Side-chain swaps in a minibinder against a peptidyl-prolyl cis-trans isomerase

Target, a eukaryotic peptidyl-prolyl cis-trans isomerase: MGSLVLELYWKHAPKTCKNFAELARRGYYNGTKFHRIIKDFMIQGGDPTGTGRGGASIYGKQFEDELHPELKFTGAGILAMANAGPDTNGSQFFITLAPTQWLDGKHTIFGRVCQGMQQRTRSLSGVFPRRSPVRHSDSTHNLT

Starting binder: MKKLEEVRKVRIDFGGKGSSISVSVSYRSTEKGYPDRNIAYEDEEYQKEVKKLLEELIKKVNQ

The two are predicted to dock like this:
Amino acid sequence: MGSLVLELYWKHAPKTCKNFAELARRGYYNGTKFHRIIKDFMIQGGDPTGTGRGGASIYGKQFEDELHPELKFTGAGILAMANAGPDTNGSQFFITLAPTQWLDGKHTIFGRVCQGMQQRTRSLSGVFPRRSPVRHSDSTHNLT
Amino acid sequence: MKKLEEVRKVRIDFGGKGSSISVSVSYRSTEKGYPDRNIAYEDEEYQKEVKKLLEELIKKVNQ
Repeated sequence: MGSLVLELYWKHAPKTCKNFAELARRGYYNGTKFHRIIKDFMIQGGDPTGTGRGGASIYGKQFEDELHPELKFTGAGILAMANAGPDTNGSQFFITLAPTQWLDGKHTIFGRVCQGMQQRTRSLSGVFPRRSPVRHSDSTHNLT
Repeated sequence: MKKLEEVRKVRIDFGGKGSSISVSVSYRSTEKGYPDRNIAYEDEEYQKEVKKLLEELIKKVNQ
């Protein structure tokens, strides 16, 4: 057994963070799987049906993106919303395993992995340069 | 105790049974719950630790 701690970016993505935290509090994610795992790219979960086509937000079926130029897919451990195009956020999310720069501006980034480091997160902040990305499509509702 | 907006961290537990997410919510006593630094990290030590954790997660959920 293990654990993963996610720190939420309430300032940048308040609506997305509210959705994620409330679904988590309700147990909506409990028993779900990381149904899509792509090595060197990302892991994706948050679909109660496990099919990749399910999940809904607390606001209804879907809700708008919260995109910010200062938040970019610069490395592993970035928490973002899966979608099927602009403004189609539901409940599905992904966590990067590597830089995924081609996703910049296309997915709401709303947090990061903070395992064990939640007691030390103040020492791990800053703006980081981008690296050569792994190229991959991320239409989570209809691609492999 | 503060409202949902004070949730700074969410913990995902995953078991050796290979597929379950069990989520727990942790609150911190802070005003508004906004960290000073909201930028995604590419710190070398952070990346090393996070990649190790995520590799461990992948092994366990694929069991």

Every structure and binding effect described here is computed, not measured.

Trial 1. We apply E5L+K9V+V23F+D43I to the starting binder. Binder E5 rests on target W10 and K9 on target V5; V23 covers target A24 and Y29 and hydrogen-bonds to N30, while D43 has no lasting contact. Is predicted binding lower or higher afterward? Result: Much lower. The variant cannot be placed reliably. Phenylalanine may be too bulky for the V23 site, but no swap is tested alone. The start remains the running best.

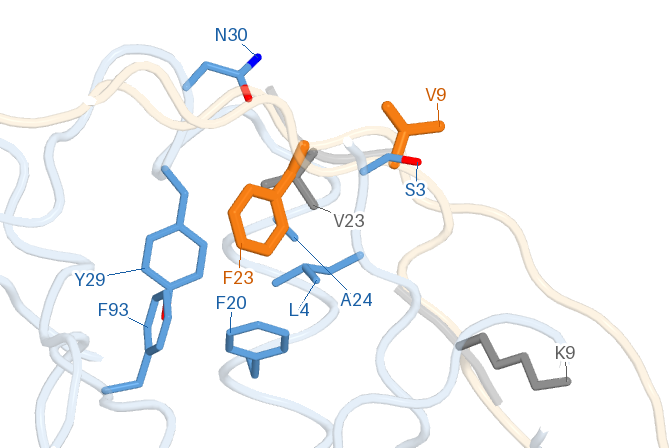
V23F and K9V near target F20, A24, Y29 and N30, with old side chains in gray, new ones in orange and target residues in blue. These views use one predicted model apiece and draw its polar contacts as dashes; some don't hold up in repeat predictions, and the text doesn't count them.

Trial 2. Next comes E5D+Y34N+K51E. Binder E5 touches target W10, Y34 has no regular partner, and K51 lies against target A76. Does the modelled binder become less sticky? Result: Yes, less sticky, so the swaps are dropped. No trustworthy pose emerges, leaving the cause open, though K51E both reverses a charge and shortens a side chain at the interface.

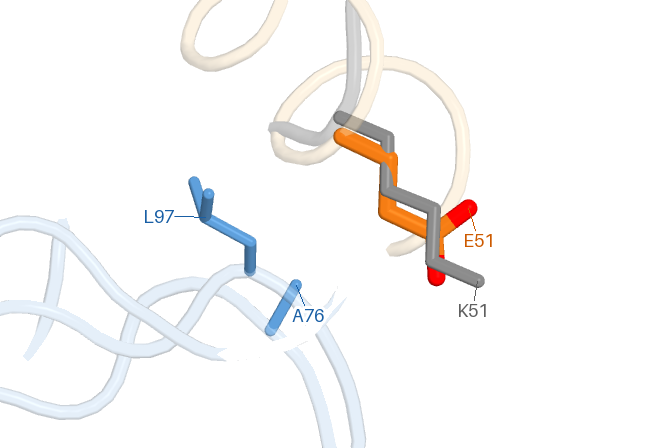
K51E with target A76 and L97.

Trial 3. Consider R11K+I12P+I39S. Binder R11 touches target S3 and I39 touches target E70. Binder I12 pairs its backbone with target L4 and sets its side chain against L6 and F93. What is the expected effect? Result: Binding is expected to diminish, and the start stays. The pose is uncertain. Proline is a plausible culprit, since it lacks the backbone NH used in strand pairing.

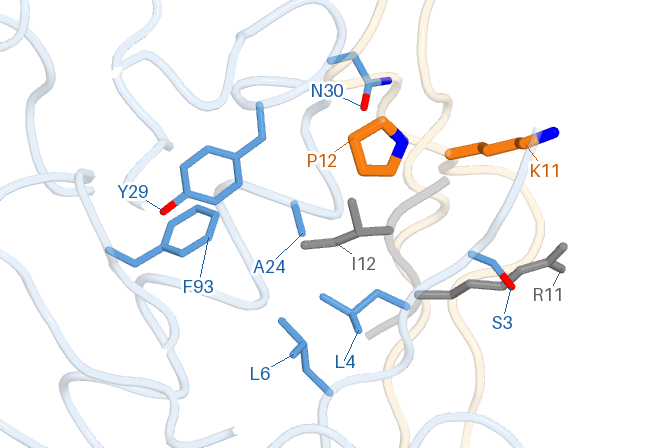
I12P and R11K, laid onto the earlier design's pose, near target S3, L4, L6 and F93.

Trial 4. In R8H+G16D+L57Q, binder R8 starts out backbone-paired with target L8, G16 grazes target M1, and L57 nestles against target L4, F34 and I43. Do the swaps make the predicted association less stable? Result: Yes, less stable, and they are discarded. No dependable pose is found. A polar glutamine probably suits that oily patch poorly, although the other swaps may contribute.

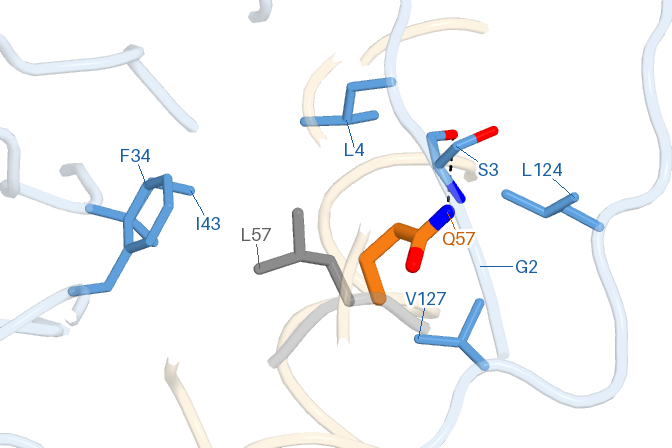
L57Q with target L4, F34 and I43.

Trial 5. Take I12K+E42A+L53F+V61R. Binder I12 pairs with target L4 and touches L6 and F93; E42 meets target T74, L53 meets target L4, and V61 brushes target F34 and I37. Does this set raise predicted binding? Result: It doesn't; it lowers it, and the start stands. The binder's placement is unresolved. Positions 12 and 61 both bring charges toward nonpolar surfaces, which is likely costly.

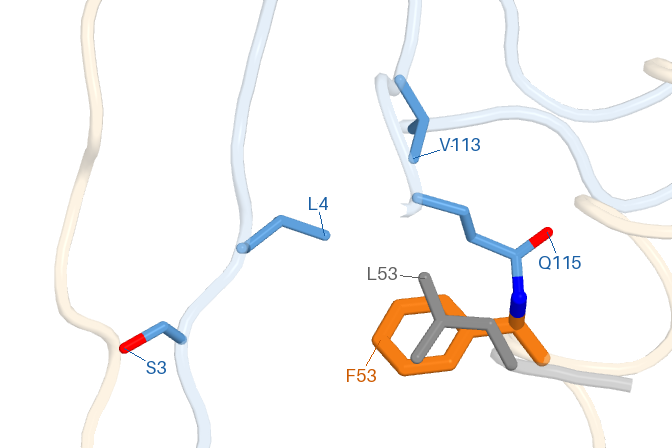
L53F with target L4, V113 and Q115.

Trial 6. Now try I21T+R37W+N38T. Binder I21 shares backbone hydrogen bonds with target G31 and T32 and leans on T32 and F34. Binder R37 has no persistent contact, and N38 only skims target K11, H12 and L71. Is computed binding lower or higher? Result: Lower, so nothing is kept. Without a credible pose, we cannot tell whether the strand swap or the helix swaps are responsible.

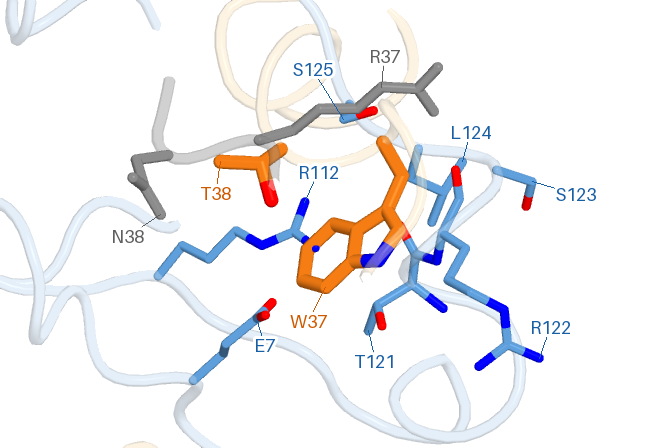
R37W and N38T, laid onto the earlier design's pose, with target E7, R112 and T121 to S125.

Trial 7. Here the swaps are E5D+R11E+Y34K+E49Q. Binder E5 touches target W10, R11 touches target S3, Y34 has no stable partner, and E49 grazes target M117. Is the binder predicted to become less sticky? Result: Yes, less sticky, and the start remains. The variant has no well-defined pose, and the modest contacts of the old residues do not explain the loss.

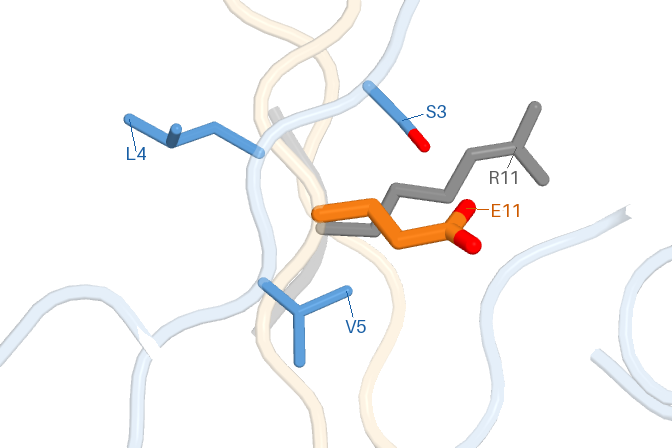
R11E with target S3, L4 and V5.

Trial 8. We return to I21T, this time alone, at the binder residue that pairs with target G31 and T32 and covers F34. What effect should we expect? Result: Binding is expected to diminish, so isoleucine stays. Again no pose is reliable. Threonine can make the same backbone bonds and is also beta-branched, so the loss probably reflects its smaller, more polar side chain beside target F34.

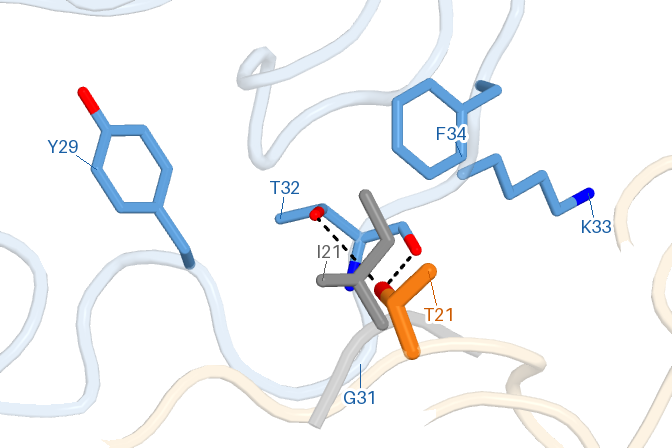
I21T with target G31, T32, K33 and F34.

Trial 9. Y41A removes an aromatic ring that lies against target R112 from the binder's first helix. Does it make the modelled association less stable? Result: No, it becomes far more stable, and this variant is the new running best. Binder A41 touches target T74, and binder I12 gains side-chain contact with target L4. The tyrosine may have been crowding the interface, with a methyl group letting the binder settle more snugly.

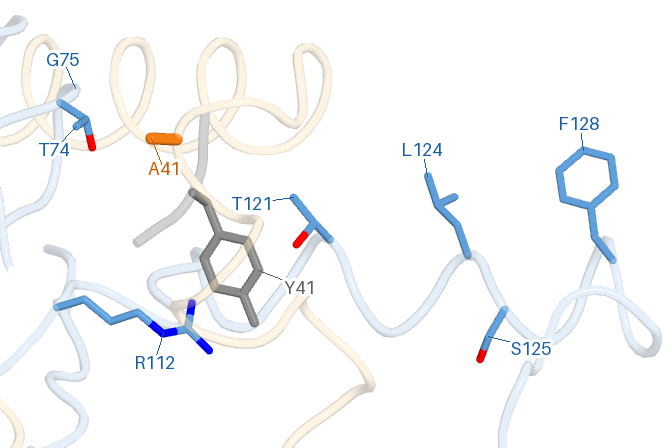
Y41A with target T74, G75 and R112.

Trial 10. On the Y41A design, S20I replaces a small polar binder residue that rests on target G31. Does it raise predicted binding? Result: It doesn't; it lowers it, and the swap is set aside. Binder I20 pairs with target G31 and T32 and touches T32, K33 and F34. Binder I21 gives up its bond to G31 and meets target M1, while binder G18 pairs with F34 and I12 loses its side-chain contact with target L4. The second strand seems to slip by a residue, but these mixed gains and losses do not clearly explain the drop.

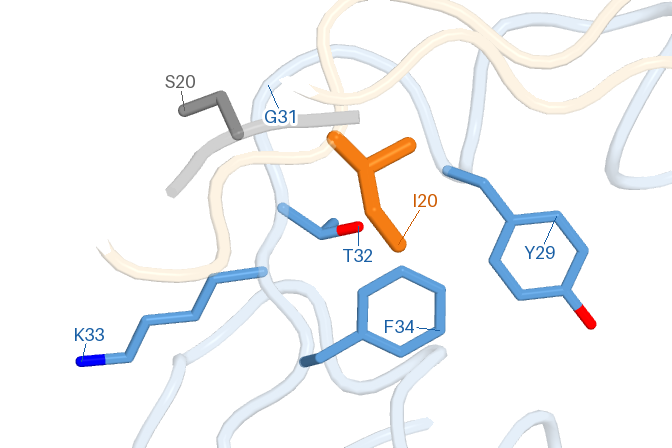
S20I with target G31, T32, K33 and F34.

Trial 11. Next is F14Y+S19K+Y27K. Binder F14 pairs with target G2 and covers G2 and S3, S19 touches target K33, and Y27 brushes target R25. Is predicted binding lower or higher? Result: Higher, and all three swaps join the running best. Binder Y14 keeps the old contacts, K19 only grazes target T32 and K33, and K27 has no lasting partner. Binder K9 gains target E7 and S22 gains target N30, while binder L4 and I12 lose some packing. No single swap or contact accounts for the gain.

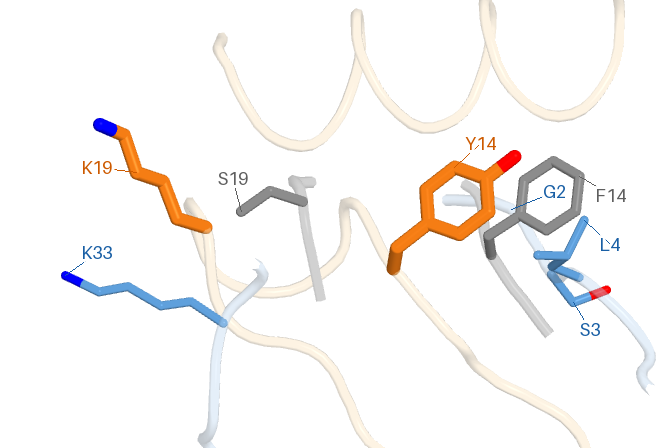
F14Y and S19K with target G2, S3, L4 and K33.

Trial 12. L57R changes the leucine of the binder's second helix that now sits against target L4 and F34. Does the computed binder become less sticky? Result: Yes, far less sticky, so leucine stays. No convincing pose remains. Burying a charged guanidinium among nonpolar groups is probably the penalty, and a need for a hydrophobic residue here also fits L57Q in trial 4.

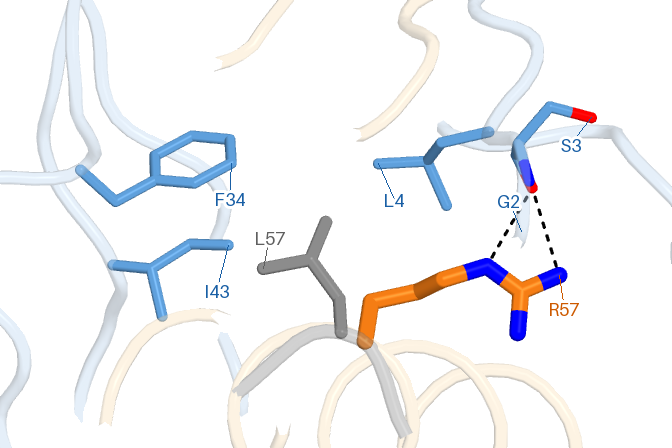
L57R with target L4, F34 and I43.

Trial 13. Consider K9V+I21R+R37I. Binder K9 touches target V5, E7 and C114; I21 pairs with target G31 and T32 and covers F34; R37 lies on target H12. What is the expected effect? Result: Binding is expected to diminish sharply, and the running best holds. The binder adopts a different pose, with V9 on target V5 and L6, I37 on target F20, A24 and Y29, and R21 without a regular partner. Losing the hydrophobic anchor at 21 is a likely cause, as with I21T, though it is not isolated here.

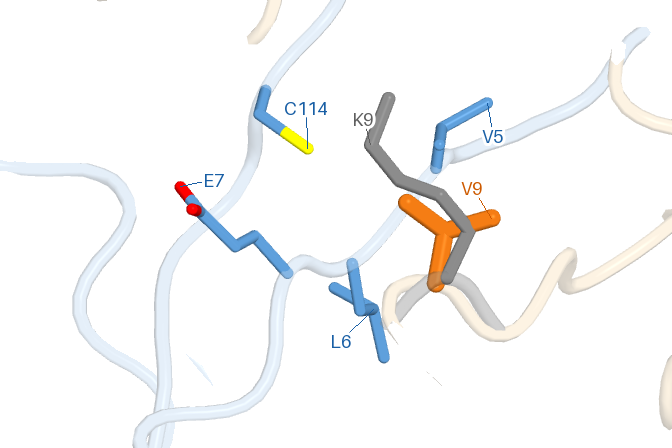
K9V with target V5, L6, E7 and C114.

Trial 14. R8P puts proline where the binder's backbone hydrogen-bonds with target L8. Does it make the predicted association less stable? Result: No, stability is about the same, and the running best keeps arginine. Binder P8 loses the pairing and only skims target W10 and R25; binder L4 leaves target E22, and K9 leaves target E7. Perhaps this end of the paired strand can fray at little cost.

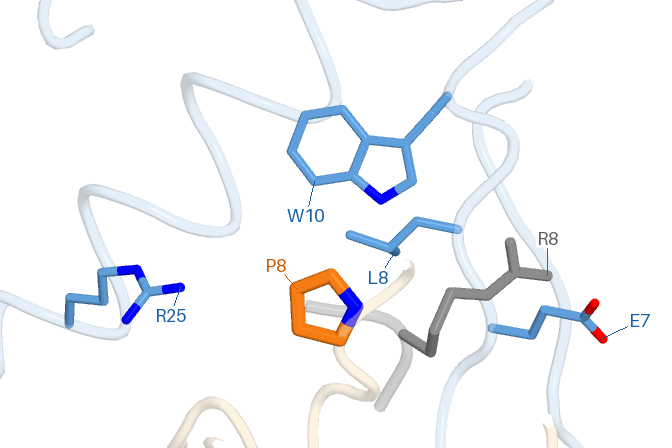
R8P with target E7, L8, W10 and R25.

Trial 15. In I21R+E42K+D43N, binder I21 is again paired with target G31 and T32 and set against F34. Binder E42 grazes target T74, and D43 now forms a salt bridge with target R120. Do the swaps raise predicted binding? Result: They don't; they lower it greatly and are dropped. The pose shifts, R21 merely brushes target N30 and L143, and K42 and N43 have no steady partners. Binder S22 and V23 also lose their links to target N30. The second strand appears to loosen, though the missing salt bridge may matter too.

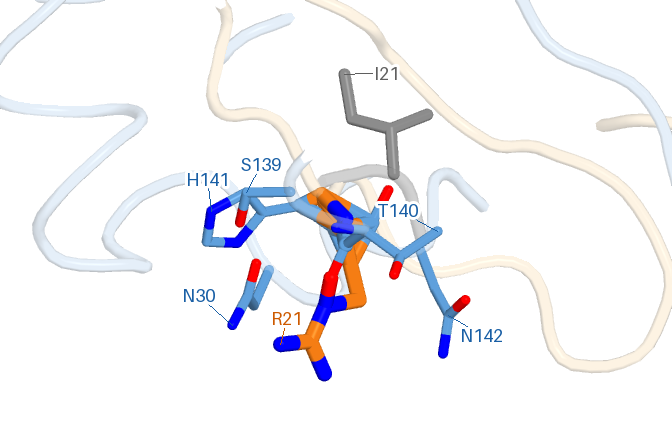
I21R, with the old binder laid onto the new pose, near target N30 and S139 to N142.

Trial 16. Take K9V+V10A+S20I+V23I. Binder K9 touches target V5, E7 and C114, while V10 pairs with target L6 and contacts L8 and F20. Binder S20 hydrogen-bonds to target G31, and V23 covers target A24 and Y29 and bonds to N30. Is predicted binding lower or higher? Result: Higher, giving a new running best. In a shifted pose, binder V9 touches target V5 and L6, and A10 keeps its pairing but leaves target F20, which I23 now reaches. Binder I20 takes over target G31, T32 and F34, I21 moves to target M1, and L57 contacts target I43. Shrinking position 10 may make room for a larger 23. Since S20I loses on its own in trial 10, its value probably depends on its neighbors, and no one swap earns the credit.

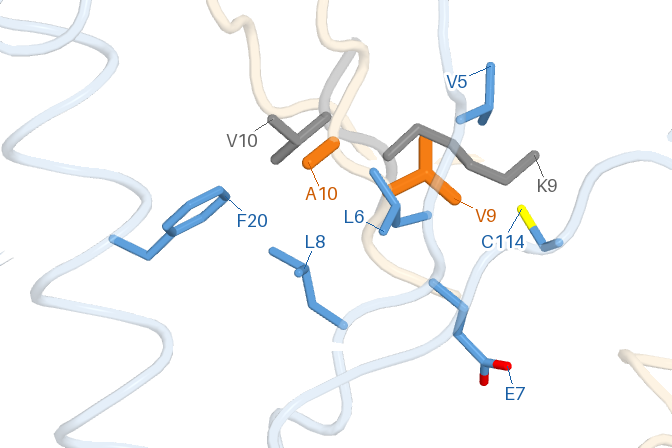
V10A and K9V with target V5, L6, E7, L8 and F20.

The overall best design carries K9V+V10A+F14Y+S19K+S20I+V23I+Y27K+Y41A. It is predicted to bind far better than the start, with a confidently modelled interface.

Final binder: MKKLEEVRVARIDYGGKGKIISISVSKRSTEKGYPDRNIAAEDEEYQKEVKKLLEELIKKVNQ

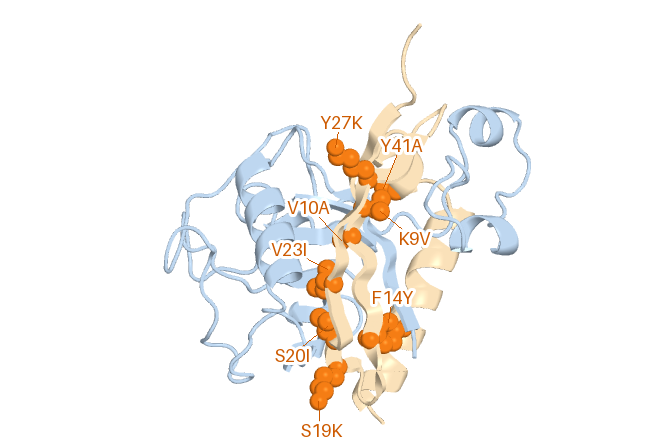
The whole final complex, with the target in pale blue, the binder in pale orange and side chains that differ from the start as orange spheres.

What does this target want from a binder? The predictions favor a strand whose positions 8, 10, 12 and 14 pair with target L8, L6, L4 and G2, with a hydrophobic I12 against target L6 and F93. They favor a second strand that pairs with target G31 and T32 and offers F34 an isoleucine, from position 21 or, in the shifted pose, from 20. An aliphatic residue at binder position 23 covers target F20, A24 and Y29.

In the helices, the predictions favor a small residue at binder position 41, beside target T74, and a nonpolar face of V50, L54, L57, I58 and V61 over target A76, V113, L4, I95, L97, F34, I43 and I37. Binder Y46 and Q47 add hydrogen bonds to the backbone of target V113 and A76, though these go untested. The clearest things to avoid are polar or charged residues at binder positions 21 and 57 and a bulky tyrosine at 41. Proline is tolerated at 8, while proline or lysine at 12 is suspect on evidence from combined swaps only.